# Substitutions in a minibinder against a bacterial dehydrogenase

The target was a bacterial D-isomer specific 2-hydroxyacid dehydrogenase catalytic domain-containing protein.

Target sequence: MTKVLWLSRHTMSAEQVDDLKRIYGNNIEVKSADMTVSSWRDVVEAGADCDILAVVLPPAILADLTNPRNNSKPVIRAKANRVATGKTIVNPATGKEEAEYCFQHAGWEQVLKIEVVTKQL

Starting binder: MLRRLFRELRRFLEEFYRGEKKAYFEMPLEDERGDLHYFELKVMREGGYILMDAYFNGDPVFAAEVPEDSSVDEALASLEFRVRRFFRELR

All structures and binding outcomes here were predicted by computation, and none was measured in an assay.

## Step 1: N57H + R85K

N57H + R85K had a neutral predicted influence on binding, and the starting binder remained the template. The binder's loop residue N57 had made a backbone hydrogen bond with target L57 and rested against target P58, whereas histidine only grazed target V56. In binder helix 2, K85 traded arginine's salt bridge to target E100 for contact with target I89. The lost contacts were apparently dispensable or compensated.

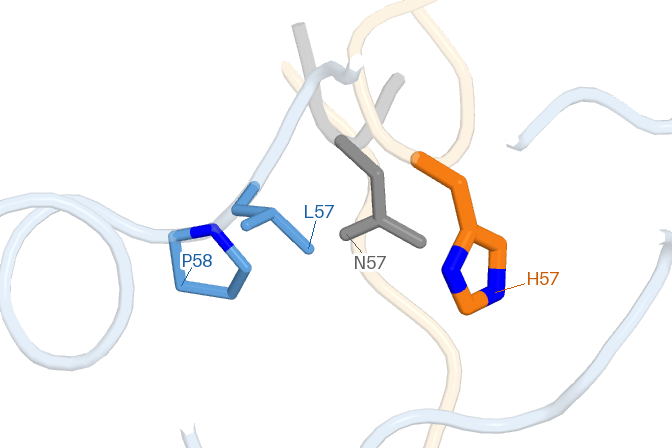
N57H near target L57 and P58, with the old side chain gray, the new one orange and target residues blue. These views use one predicted model apiece and draw its polar contacts as dashes; the text counts only contacts that most of the models share.

## Step 2: P60I + F62Y

The predicted effect of P60I + F62Y was strongly unfavorable, and the template was kept. In binder strand 4, P60 had lain against target F103, which F62 only brushed. The variant could not be placed reliably on the target. Losing proline's backbone constraint or adding a hydroxyl near F103 might have been responsible.

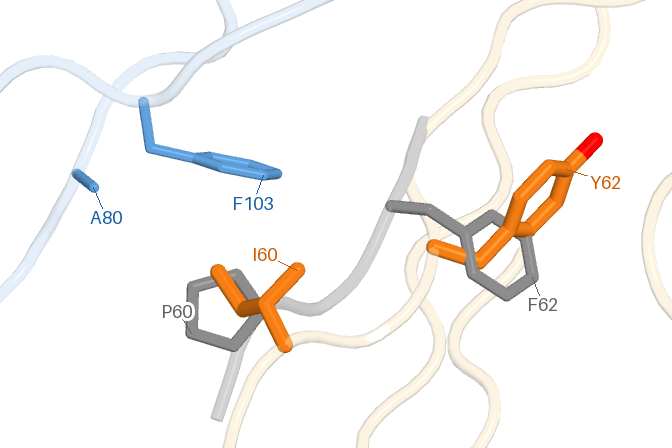
P60I + F62Y with target A80 and F103.

## Step 3: N57D + G58Y

Introducing N57D + G58Y raised the predicted affinity, and this variant became the template. In the binder's loop, D57 gave up asparagine's contacts with target L57 and P58 and only skimmed target V56. Where glycine had offered little, Y58 lay against target L57, P58 and P59. Binder D53 also reached target F103. Covering a nonpolar patch with an aromatic ring plausibly helped, although neither substitution was tested alone.

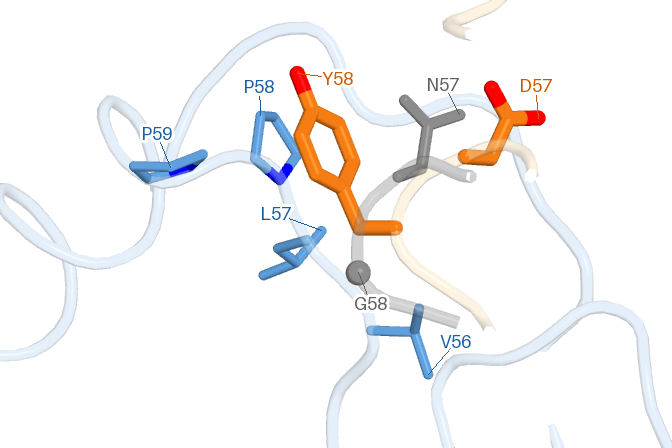
N57D + G58Y with target V56, L57, P58 and P59.

## Step 4: Y58N + A77Q

Y58N + A77Q appeared detrimental to predicted binding and was dropped. The small, polar N58 made only glancing contact with target V56, L57 and R77, giving up tyrosine's packing. In binder helix 2, Q77 met target T94, but the backbone hydrogen bond from A77 to target N91 was gone. Either loss could have accounted for the decline.

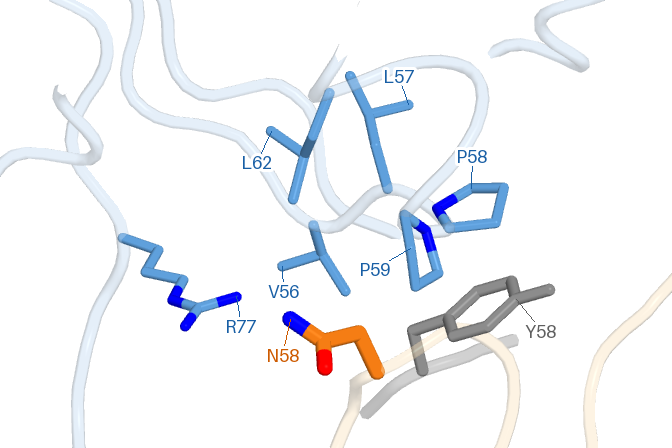
Y58N with target V56, L57, P58, P59, L62 and R77.

## Step 5: E65D + R82K

E65D + R82K strongly disfavored binding in the model, so the template stood. E65, in binder strand 4, had touched and hydrogen-bonded to target Y101. The binder's R82, in helix 2, had formed a salt bridge with target E98 and a hydrogen bond to the backbone of target A99. No dependable complex emerged for the variant. Both substitutions preserved charge, suggesting that reach or hydrogen-bond geometry mattered at one or both sites.

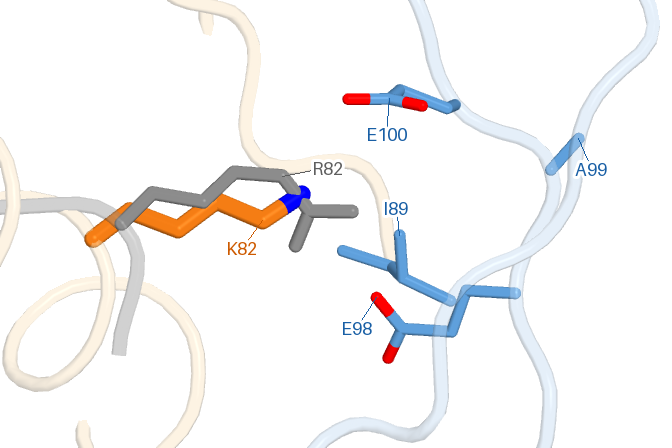
R82K with target I89, E98, A99 and E100.

## Step 6: D59F

The computed effect of D59F was neutral, and it was not adopted. In binder strand 4, aspartate's hydrogen bond to target H10 gave way to ring contacts with target H10 and V56. Binder R82 also gained a salt bridge to target E100. The polar and nonpolar arrangements seemed to be worth about the same.

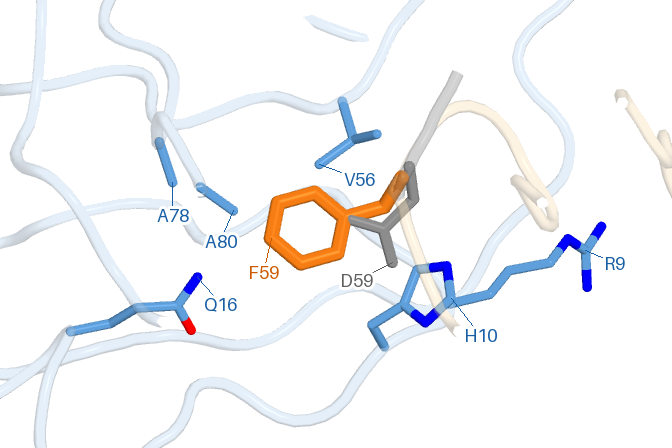
D59F with target R9, H10, Q16, V56, A78 and A80.

## Step 7: Y58L + S78K

Introducing Y58L + S78K sharply lowered the predicted affinity, and the pair was discarded. Binder Y58 had covered target L57, P58 and P59, while S78 in helix 2 had hydrogen-bonded to target E98. The variant's position on the target was too uncertain to assign contacts. Leucine may have covered the patch poorly, or lysine may have been too long for serine's site despite complementing E98 in charge.

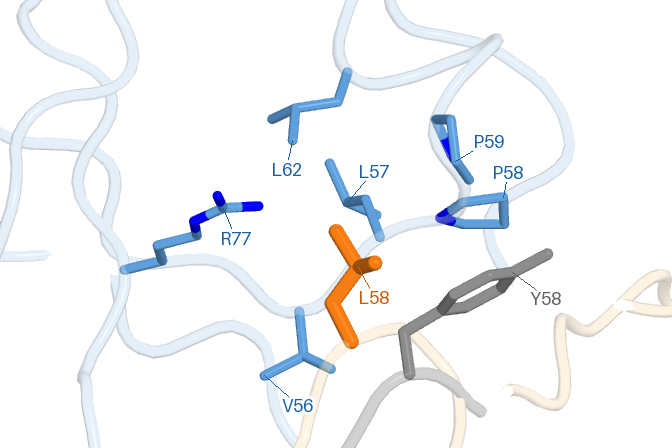
Y58L with target V56, L57, P58, P59, L62 and R77.

## Step 8: Y58I + E74W

Y58I + E74W appeared harmful to modelled binding, leaving the template unchanged. Binder I58 retained only target P58 from the patch that tyrosine had covered. In binder helix 2, W74 leaned against target K96 but could not replace glutamate's salt bridge to it. Reduced coverage and the lost charge pair were both plausible costs.

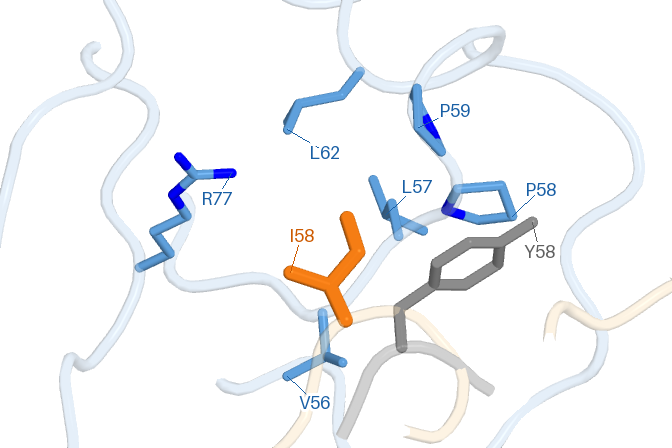
Y58I with target V56, L57, P58, P59, L62 and R77.

## Step 9: F56L + A63P

F56L + A63P was predicted to disfavor binding and was set aside. In binder strand 3, L56 merely brushed target R9, as phenylalanine had. In strand 4, P63 kept alanine's contacts with target R82, Y101 and F103 and added C102. Binder D57 and E65 gained salt bridges to target R9 and R82, respectively, while binder R85 lost its bridge to target E100. These contacts did not clearly explain the decline, though proline, lacking a backbone NH, may have strained the strand.

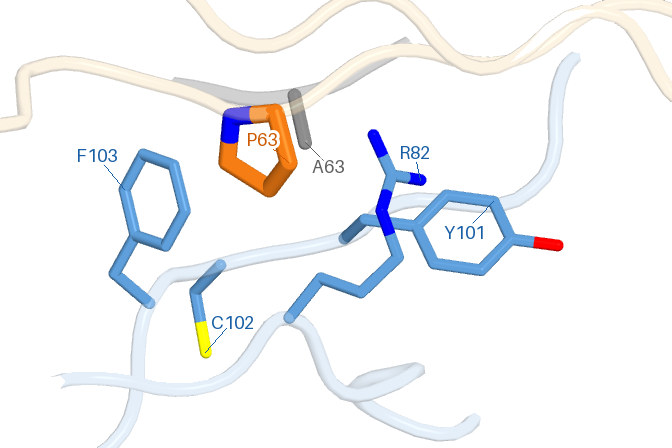
A63P with target R82, Y101, C102 and F103.

## Step 10: M52S

The predicted effect of M52S was favorable, and it entered the template. M52, in binder strand 3, had only grazed target R82, and serine made no persistent contact with the target. The contacts did not explain the gain, which may have arisen within the binder itself.

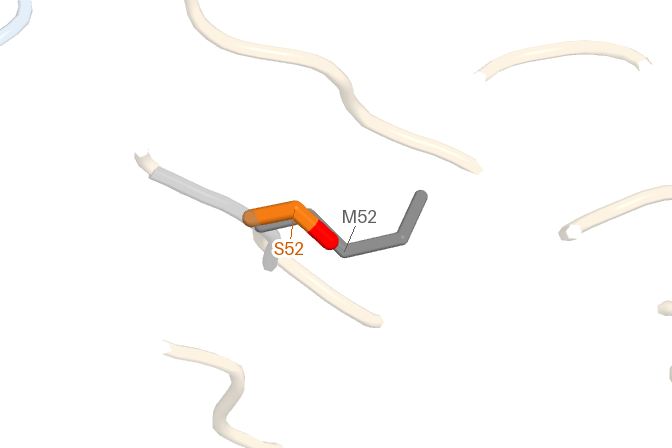
M52S, with no target residue close enough to be drawn.

## Step 11: L51T + D53Y

Introducing L51T + D53Y greatly lowered the computed affinity, and the template was retained. In binder strand 3, T51 lost most of leucine's contact with target R82. Y53 lay against that arginine but lacked aspartate's salt bridge to it and contact with target F103. Binder A63 also lost F103. Binder E65 formed a new bridge to target R82, which apparently could not make up for the disruption.

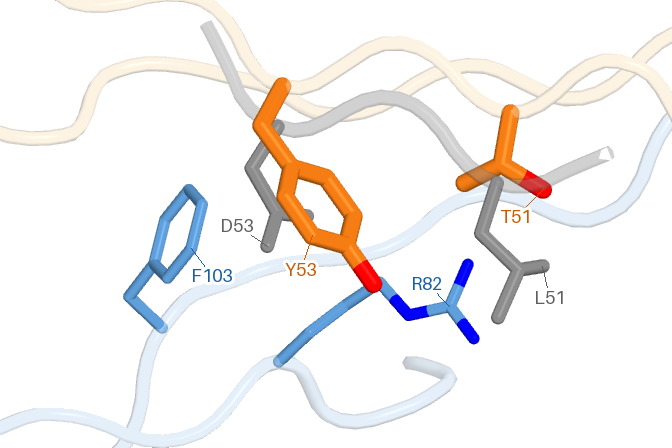
L51T + D53Y with target R82 and F103.

## Step 12: F56D + D59F

F56D + D59F appeared beneficial to predicted binding and was carried forward. Binder F56 had made no lasting contact, but D56 formed a salt bridge with target R9 and nestled against target H10, hydrogen-bonding through both backbone and side chain. Binder F59 exchanged aspartate's hydrogen bond to H10 for packing with target W6 and H10. Binder L36 and H37 also engaged target R9, and binder Y58 shifted from target P59 to V56.

D59F alone had been neutral on an earlier template, so the gain probably came from F56D or the combination. An acid at position 56 could take over the polar role at H10, freeing position 59 to pack.

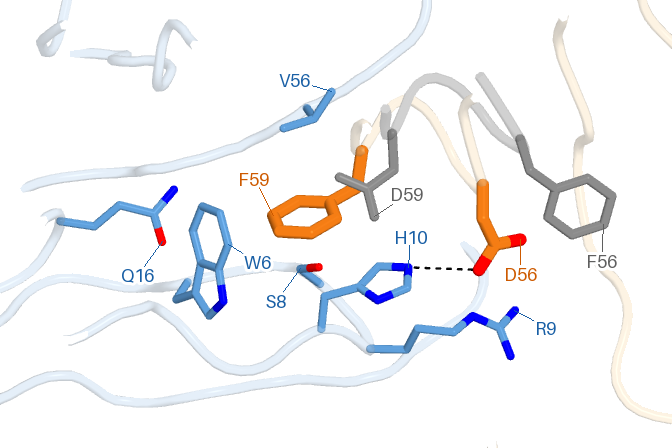
F56D + D59F with target W6, S8, R9, H10, Q16 and V56.

## Step 13: Y58G + S78V

Y58G + S78V heavily disfavored binding in the prediction and was not kept. Binder G58 hardly reached target V56, abandoning tyrosine's packing with V56, L57 and P58. Binder V78 still touched target E98 but had no hydroxyl to bond with it, and binder D56 lost its packing against target H10. Uncovering the nonpolar patch and placing a hydrocarbon beside a carboxylate could both have been costly.

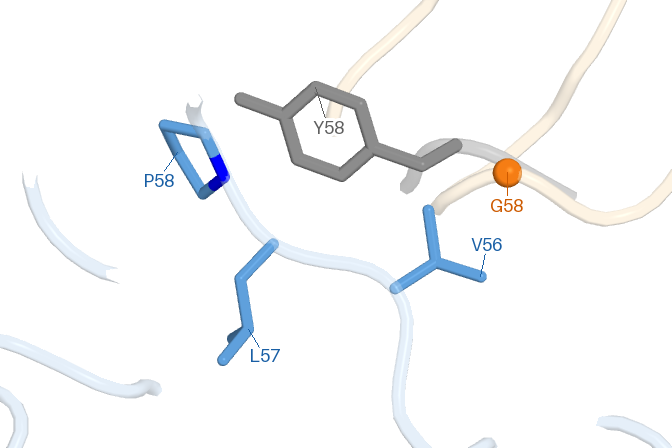
Y58G with target V56, L57 and P58.

## Step 14: L51Y + F59Y

The modelled effect of L51Y + F59Y was favorable, making this the new template. Binder Y51 kept leucine's contact with target R82 and extended to target Y101, while binder Y59 met target W6 and H10 just as phenylalanine had. Binder D56 lost its salt bridge to target R9, and binder A63 lost Y101. The larger ring at position 51, suited to lying along arginine and aromatic side chains, offered a possible explanation, but its contribution was not isolated.

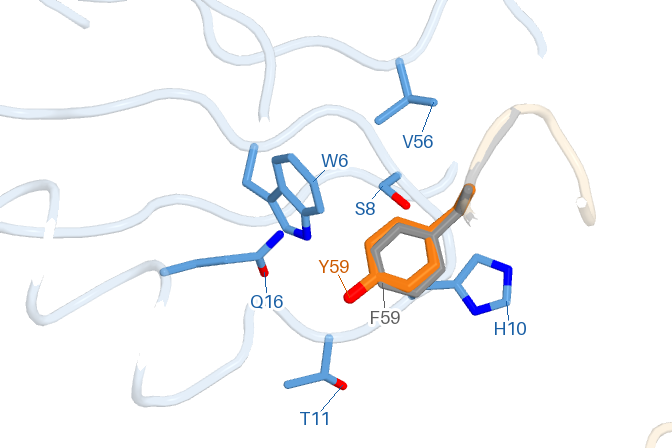
F59Y with target W6, S8, H10, T11, Q16 and V56.

## Step 15: R82W + R85E

Introducing R82W + R85E lowered the predicted affinity, so both arginines stayed in binder helix 2. Binder R82 had formed salt bridges with target E98 and E100, and R85 with E100. W82 instead rested on target I89 and E100, while E85 found no steady partner. Binder Y59 gained target V56, and binder F81 lost target N91. Making the helix more negative beside the target's glutamates was the likely cost.

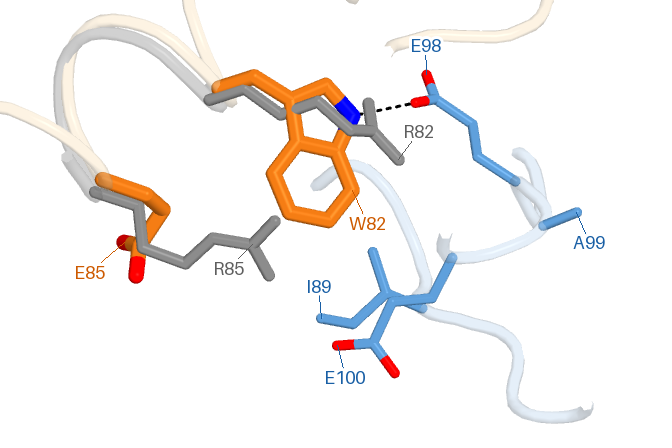
R82W + R85E with target I89, E98, A99 and E100.

## Step 16: Y58G + Y59E

Y58G + Y59E appeared detrimental to computed binding and was dropped. Binder E59 preserved contact with target W6 and H10 and added a hydrogen bond to target S8, but G58 again left the V56–P58 patch largely bare. Binder D56 regained its bridge to target R9 while losing its backbone hydrogen bond to H10. The new polar contacts seemingly did not repay the loss of the aromatic rings.

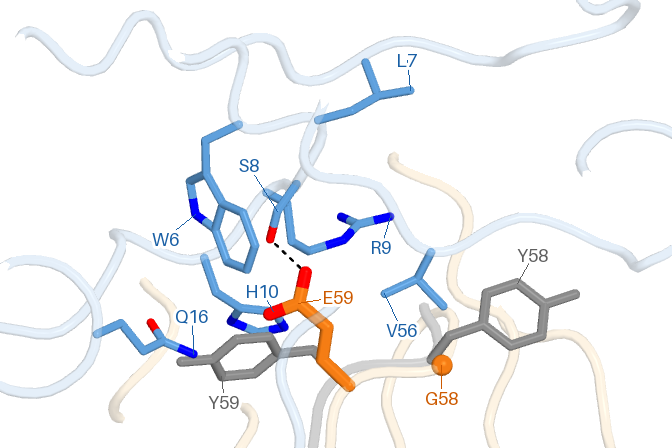
Y58G + Y59E with target W6, L7, S8, R9, H10, Q16 and V56.

## Step 17: Y51L + Y58G

Y51L + Y58G was predicted to disfavor binding strongly, and the template held. Binder L51 kept target R82 but lost Y101, and G58 had no stable contact. Binder D35 gained a hydrogen bond to target T36, binder Y38 met target P59, and binder D56 traded its backbone bond with target H10 for a bridge to R9. The binder seemed to have shifted, perhaps because tyrosines had anchored it at separate patches.

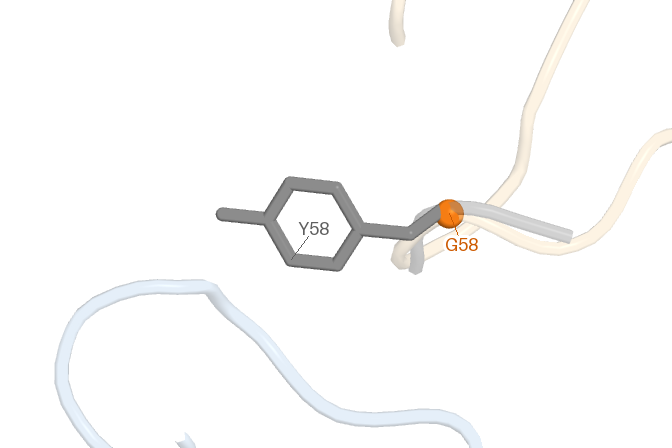
Y58G with the old binder laid onto the new pose and no target residue close enough to be drawn.

## The resulting design

The best design was the template from step 14, carrying L51Y + M52S + F56D + N57D + G58Y + D59Y relative to the start. It was predicted to bind far better than the starting binder, with a confidently modelled interface.

Final binder: MLRRLFRELRRFLEEFYRGEKKAYFEMPLEDERGDLHYFELKVMREGGYIYSDAYDDYYPVFAAEVPEDSSVDEALASLEFRVRRFFRELR

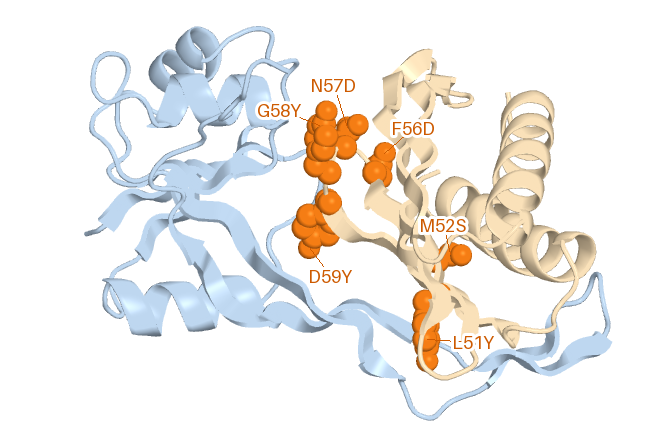
The final complex, with the target pale blue, the binder pale orange and side chains differing from the start as orange spheres.

## What the predictions favored

The predictions favored aromatic side chains at binder position 58, over target V56, L57 and P58, and at position 51, against target R82 and Y101. Every variant lacking Y58 after its introduction fared worse, though each carried another substitution. Around target R9 and H10, the preferred arrangement combined acidic binder D56 and D57 with an aromatic residue at 59, supported by binder L36, H37 and F86.

The binder's central strands placed D53 in a salt bridge with target R82, compact P60 and A63 against target F103, and E65 in a hydrogen bond with target Y101. Away from direct contact, serine was preferred to methionine at 52. Binder helix 2 complemented the target's charges, with E74 facing K96, the S78 hydroxyl facing E98, and R82 and R85 facing the E98/E100 pair. Binder A77 bonded to target N91 through its backbone, and binder F81 covered target I89, N91 and P92.

On evidence drawn from paired substitutions, the predictions argued against shrinking binder Y51 or Y58, replacing P60, putting proline at 63, removing the charges at 53, 74 or 82, or losing the hydroxyl at 78. Preserving charge was no guarantee either, as E65D + R82K showed.